Interviewer: What is the target, and where is its site?

Designer: It is UPF0758 protein YPTB0046 from Yersinia pseudotuberculosis serotype I. The site is mostly helical, mixing hydrophobic side chains with polar and charged ones. All structures and binding outcomes here are computed, not measured.

Interviewer: The target sequence is: MDEWYGQVAPREKLLKYGAAVLTDAELLAIFLRTGIPGMHVMKMAEYLIETFGSLHGLISADYQTLCAHKGIGASKYSQIQAIGELACRCFSSHLMRESVLLNPGITQKFLQNILSHREREIFLVVFLDNQHRVIRHEEMFTGTISSVEVHPREIVREALKVNAAALILAHNHPSGKAEPSQADRLITTQVIKACSLLDIRVLDHLVVGRGECVSFAERGWL

Our first reference, a 64-residue minibinder with two helices, is: SEEERKIAERLVREGEELLKEGVKDLIRAYRENGSLSDEDISIAFDVALRAALIFLLAMQIANS

Folding the sequences together gives this model.
């Protein structure tokens, strides 16, 4: 068992100097709060970072691998997994805000990355404000491998709930081919009609395959 | 407390600036190369992980 020989506690360091002066291990230690019998939380955090190579390596480890380490049970595993999920959500939100304003191609690339590996057809809606900044995105409908049922009234309800002024629609084809079906074109028309009655503009509908993406706006279908 | 609330607000700003810079770097990489490498995405995700920890700590401090 290692002891702390008069070193400043990571929480005190954070409170006095902010986060920039702390290592990933120090931040992790504060988040985990407690160690295990025989190991202070700071030593545990250092051990985990070193063992898995990085914070990224740590959060990428599966349940069985992580829980094989002393004192790591379902609770601490869940805490570690929450870091990764929050990171994805926060970064995605910022990226979409910046890329919608600055570069539509990056928006397409981002949506391709989050949708292209899904085994089921997923229909996602990005809700935008009057400045076309992302309020949030939501995977609203999930279907089978070959289809998804989309309900325009649910899209409108959610858009009104968050005060969206505009939308971007996206979905994937698990087959890997991005070419939109006739059904895709028909549902897009229906969503546009429903939204237009409430002054909500549909800016695009992106169909994502493997390594390719089709934009309805680029095709002139909007 | 009020002092803890102010510290949490500062940490949120730190996390937001970190994310903002990470997003700018990723956008710049895409503009320069026309694509994103696995390394570009990994670097961006590492920034996101650190920001996520900062936000979680801010929430803990605000609720303590």
């Amino acid at each position: 068992m290692d002891e702390w020989y008069g070193q400043v506690a990571p929480r005190e360091k954070l409170l006095k100097y902010g986060a920039a002066v702390l290592t990933d291990a120090e931040l992790l230690a504060i988040f985990l709060r407690t160690g295990i019998p025989g190991m202070h939380v700071m030593k545990m955090a250092e051990y985990l970072i070193e063992t898995f190579g990085s914070l990224h390596g740590l959060i990428s480890a599966d349940y069985q691998t992580l829980c094989a380490h002393k004192g790591i049970g379902a609770s601490k595993y869940s805490q570690i997994q929450a870091i990764g999920e929050l990171a994805c959500r926060c970064f995605s939100s910022h990226l979409m805000r910046e890329s919608v304003l600055l570069n539509p191609g990056i928006t397409q690339k981002f949506l391709q990355n989050i949708l292209s590996h899904r085994e089921r057809e997923i229909f996602l809606v990005v809700f935008l404000d009057n400045q076309h900044r992302v309020i949030r995105h939501e995977e609203m409908f999930t279907g089978t491998i070959s289809s998804v049922e989309v309900h325009p009234r649910e899209i409108v309800r959610e858009a009104l709930k968050v005060n969206a002024a505009a939308l971007i629609l996206a979905h994937n084809h698990p087959s890997g081919k991005a070419e939109p079906s006739q059904a895709d074109r028909l549902i897009t028309t229906q969503v546009i009609k429903a939204c237009s009655l409430l002054d909500i503009r549909v800016l695009d509908h992106l169909v994502v395959g493997r390594g390719e993406c089709v934009s309805f706006a680029e095709r002139g279908w909007l | 407390s009020e002092e803890e609330r102010k510290i949490a607000e500062r940490l949120v700003r730190e996390g937001e600036e970190l994310l903002k810079e990470g997003v700018k770097d990723l956008i710049r990489a895409y503009r320069e190369n026309g694509s994103l490498s696995d390394e570009d995405i990994s670097i961006a995700f590492d920034v996101a992980l650190r920001a996520a920890l900062i936000f979680l700590l801010a929430m803990q401090i605000a609720n303590s």

Does the binder mutant E14Y with Q60Y strengthen or weaken the complex?

Designer: Glu14, in helix 1, rests on target Gly18 and hydrogen-bonds to the Ala19 backbone. Gln60, in helix 2, grazes target Ile30, Phe31 and Arg33. The pair is predicted to weaken it greatly. No reliable pose emerges. Losing the hydrogen bond may matter, but either tyrosine could be responsible.

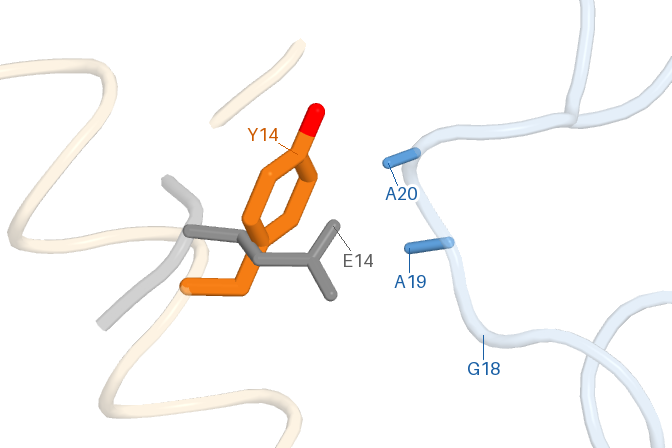
E14Y beside target Gly18, Ala19 and Ala20, with the old side chain gray, the new one orange and target residues blue. The close-ups each come from a single predicted structure, whose polar contacts are dashed; the text goes by what most predictions agree on, which may be fewer bonds.

Interviewer: What happens to binding with L53E and I61F, both in helix 2?

Designer: Leu53 nestles among target Leu27, Leu28, Phe31, Leu55 and Ile83, while Ile61 meets target Leu15. Predicted binding falls sharply, and the binder's placement is uncertain. Burying a charge in that oily pocket is a plausible cause, though I61F may contribute.

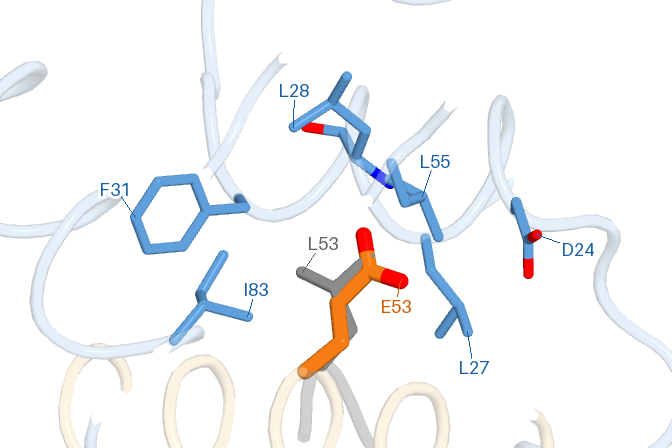
L53E among target Leu27, Leu28, Phe31, Leu55 and Ile83.

Interviewer: Does F45K with D46N weaken or strengthen the association?

Designer: In helix 2, Phe45 lies against target His56 and Ile59, and Asp46 brushes that histidine. The prediction is neither, so the reference stays. Lys45 keeps only the histidine contact, and Asn46 hydrogen-bonds to its backbone, perhaps offsetting the lost packing.

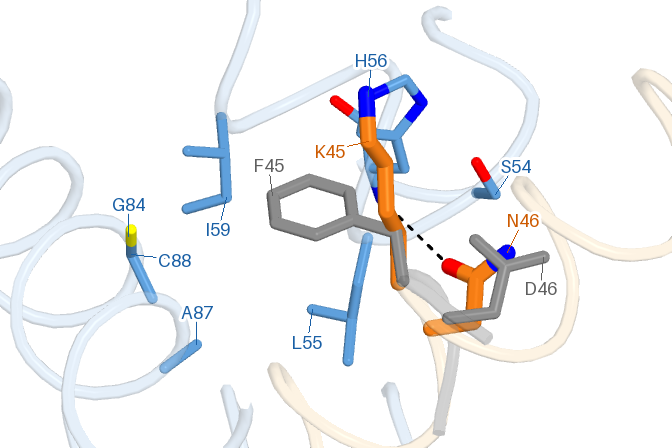
F45K and D46N near target His56 and Ile59.

Interviewer: Is F45Q with Q60D likely to harm binding?

Designer: These replace the ring on target His56 and Ile59 and the glutamine skimming target Arg33. No, the predicted effect is about neutral. Gln45 still meets target His56 and hydrogen-bonds to Asn113, while Asp60 forms a salt bridge with target Arg33. Such polar contacts may only repay the cost of shedding water.

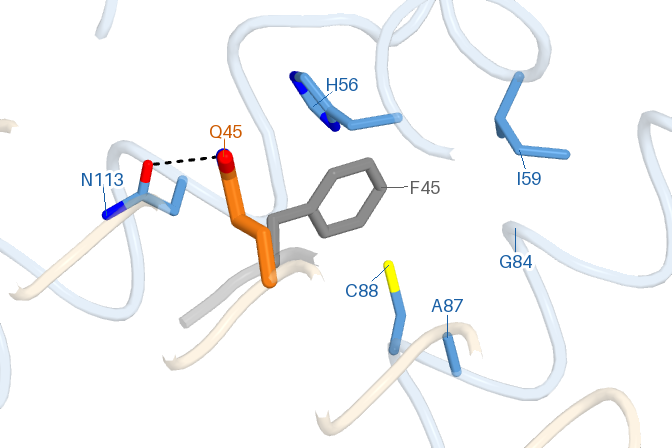
F45Q near target His56, Ile59 and Asn113.

Interviewer: Do E16Y, L36Q and A52R strengthen or weaken the complex?

Designer: Glu16 in helix 1 has no consistent partner, loop residue Leu36 just reaches target Lys109, and Ala52 in helix 2 sits against target Leu86 and Ala87. The modelled complex is much weaker, with no trustworthy pose. Arginine probably cannot fit the alanine's space, although that mutation isn't isolated.

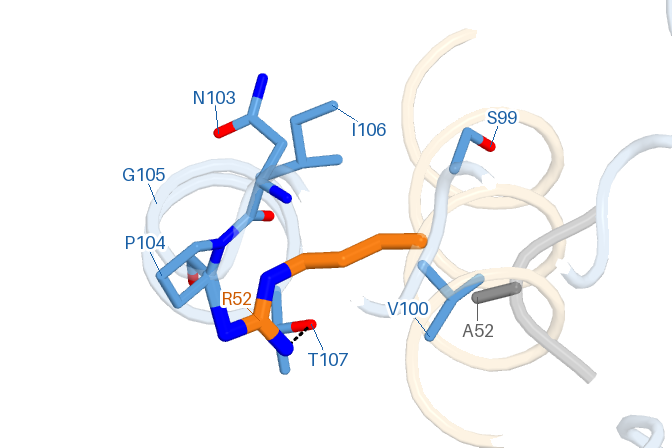
A52R, with the old binder laid onto the new pose, near target Ser99, Asn103 and Ile106.

Interviewer: What happens to binding with R50N and L53Y?

Designer: Arg50, in helix 2, forms a salt bridge with target Asp24, hydrogen-bonds to the Ala19 and Leu22 backbones and leans on Leu27. Leu53 fills the hydrophobic pocket. Binding is expected to drop steeply, and no dependable arrangement appears. Asparagine may be too short for that network, and tyrosine too large for the pocket.

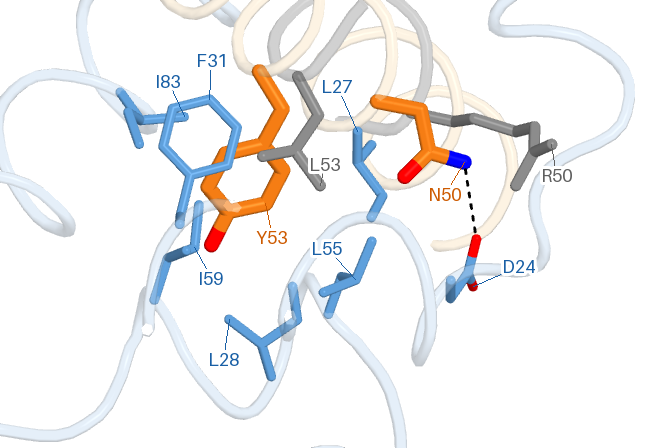
L53Y and R50N near target Asp24, Leu27, Phe31 and Leu55.

Interviewer: Does I27Y with S42Q weaken or strengthen the association?

Designer: Ile27 in helix 1 contacts target Ile106, and Ser42 in helix 2 grazes target His56. Predicted binding hardly moves. Tyr27 meets target Leu101 instead, and Gln42 hydrogen-bonds to the histidine. Contacts come and go elsewhere too, possibly cancelling out.

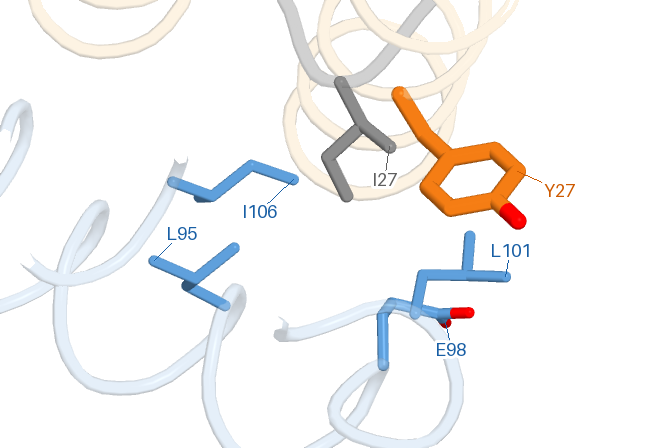
I27Y near target Leu95, Glu98, Leu101 and Ile106.

Interviewer: Is V23K with L49I likely to be harmful?

Designer: Val23 in helix 1 touches target Phe91, His94, Leu95 and Glu98. Leu49 in helix 2 touches target Leu55, His56, Ile59, Ile83 and Ala87. No, the pair is predicted to help, and this mutant becomes the reference. Lys23 retains target Leu95 and forms a salt bridge with Glu98, while Ile49 keeps the old partners except target Ile83. Either the charge pairing or the reshaped side chain could explain the gain.

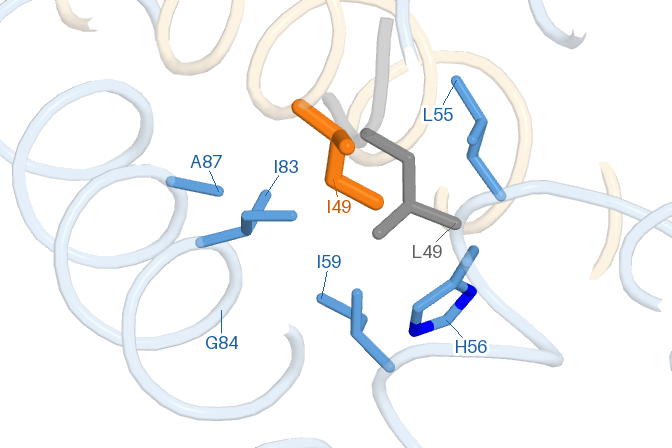
L49I among target Leu55, His56, Ile59, Ile83 and Ala87.

Interviewer: Does adding I7W and D38W strengthen or weaken the complex?

Designer: Ile7 in helix 1 rests on target Leu15, and Asp38 in helix 2 has a salt bridge with target Lys109. They weaken the modelled complex. Trp7 spreads over target Arg11, Leu14 and Leu15, and Trp38 lies against the lysine. The added surface may not repay the lost salt bridge.

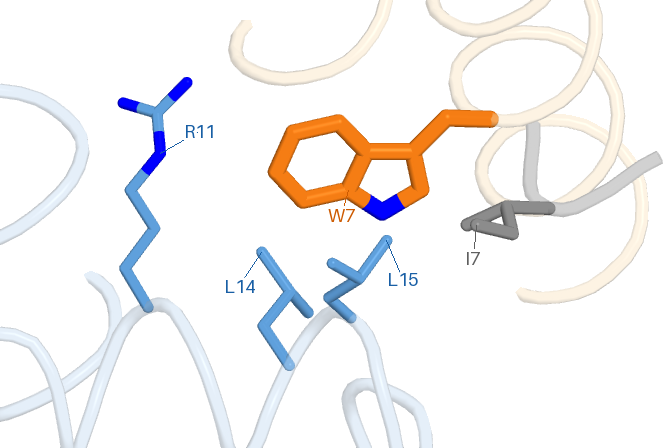
I7W beside target Arg11, Leu14 and Leu15.

Interviewer: What happens to binding with K23V and I49A?

Designer: Lys23 engages target Leu95 and Glu98, and Ile49 meets target Leu55, His56, Ile59 and Ala87. Predicted binding goes up, making this the reference. Val23 recovers its original contacts, Ala49 touches only target Leu55, and binder Ile41 gains target Asn113. Only L49A now separates this design from the start, so it accounts for the gain over that design. A smaller side chain may let the helix settle better.

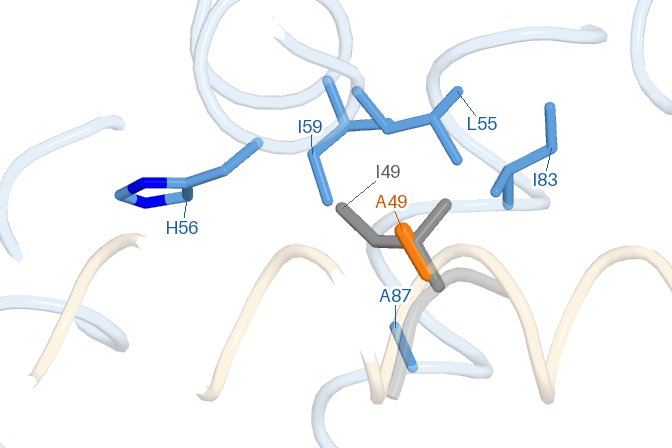
I49A among target Leu55, His56, Ile59, Ile83 and Ala87.

Interviewer: Do L53Y, I54F and I61F weaken or strengthen the association?

Designer: Along helix 2, Leu53 occupies its pocket, Ile54 contacts target Ala19 and Leu27, and Ile61 contacts target Leu15. The computed association is far weaker, without a credible pose. The rings may overcrowd this face. Every mutant replacing Leu53 so far fares badly, though each carries other mutations.

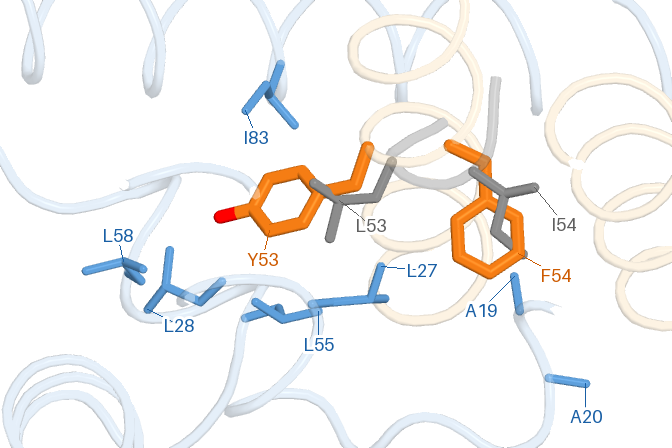
L53Y and I54F near target Ala19, Leu27, Leu28 and Leu55.

Interviewer: Are V23S, L56W and L57Y likely to harm binding?

Designer: Val23 covers the patch around target Phe91. In helix 2, Leu56 meets target Phe31, Ile83 and Leu86, and Leu57 meets target Leu14, Ile30 and Phe31. Yes, the predicted harm is large. Ser23 scarcely reaches its patch, Trp56 loses target Leu86, and Tyr57 hydrogen-bonds to target Arg11 but leaves Phe31. Poorer hydrophobic fit is the likely cost.

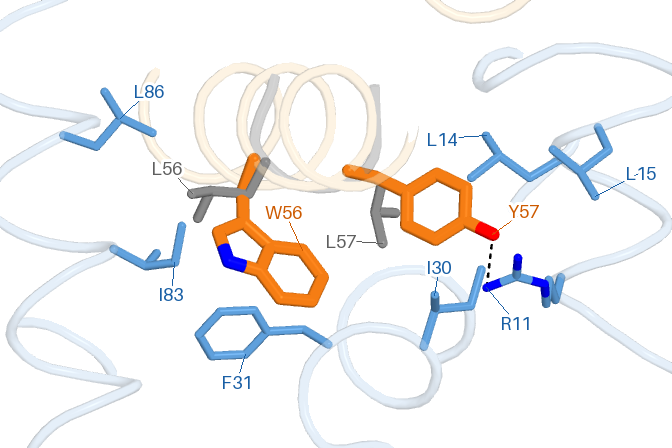
L57Y and L56W near target Arg11, Phe31, Ile83 and Leu86.

Interviewer: Do L11T, L19T and L56W strengthen or weaken the complex?

Designer: In helix 1, Leu11 lies on target Leu14 and Gly18, and Leu19 on target Cys90, Phe91 and His94. Leu56 again meets target Phe31, Ile83 and Leu86. The complex is expected to weaken greatly. Thr11 makes only glancing contact, Thr19 loses target Cys90, and Trp56 trades target Leu86 for Ile30. Threonine is probably too short and polar here, though the tryptophan may share the blame.

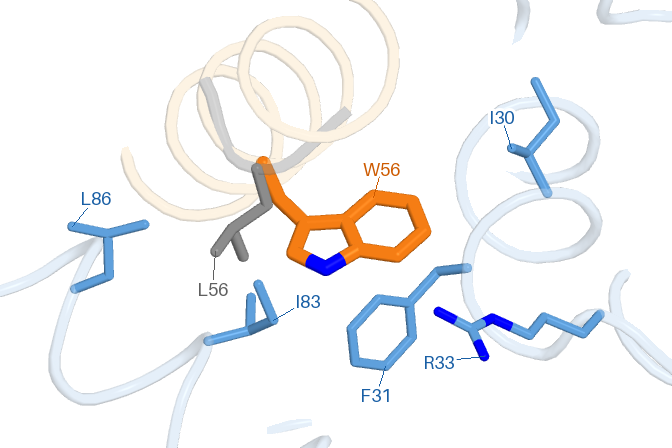
L56W near target Ile30, Phe31, Ile83 and Leu86.

Interviewer: What happens to binding with E16D, D46N and M59F?

Designer: In this reference, Glu16 hydrogen-bonds to target His94, and Asp46 to target Ser54 and the Leu55 and His56 backbones. Met59 in helix 2 has no lasting contact. Predicted binding rises slightly, so this becomes the reference. Asp16 keeps its bond, and Phe59 finds no steady partner. Asn46 keeps the backbone bonds, swaps target Ser54 for Asp24 and rests against His56. A neutral amide may suit that acidic neighbor, but D46N is never isolated and brings no net gain alongside F45K.

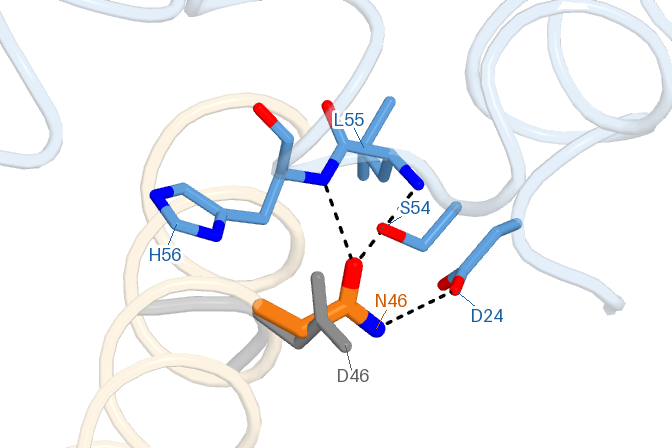
D46N beside target Asp24, Ser54, Leu55 and His56.

Interviewer: Which design is best overall?

Designer: That last mutant, carrying E16D, D46N, L49A and M59F relative to the start. Its predicted binding is far better than the starting design's, and its interface is confidently modelled. Its sequence is: SEEERKIAERLVREGDELLKEGVKDLIRAYRENGSLSDEDISIAFNVAARAALIFLLAFQIANS

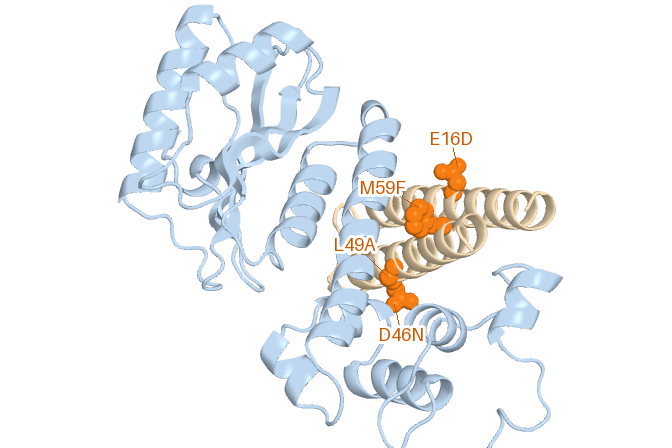
The whole final complex, with the target pale blue, the binder pale orange and side chains that differ from the start as orange spheres.

Interviewer: So what does this target want from a binder?

Designer: The predictions favor an aliphatic core, with binder Leu53, Leu56 and Leu57 around target Phe31, binder Leu11 on target Leu14, and binder Leu19 and Val23 by target Phe91. Lysine also appears workable at binder position 23. They favor small side chains at binder positions 49 and 52, with the clearest evidence for Ala49.

Around that core, they favor keeping binder Glu14 and Arg50 for backbone hydrogen bonds, with Arg50 also pairing with target Asp24, and perhaps Asp38 and a neutral Asn46 on the binder. Binder positions 27, 42 and 45 seem tolerant. They disfavor charge or bulky aromatics in the core, and short polar replacements for the hydrophobic contacts of helix 1. Because the mutations come in groups, most of these preferences remain inferences.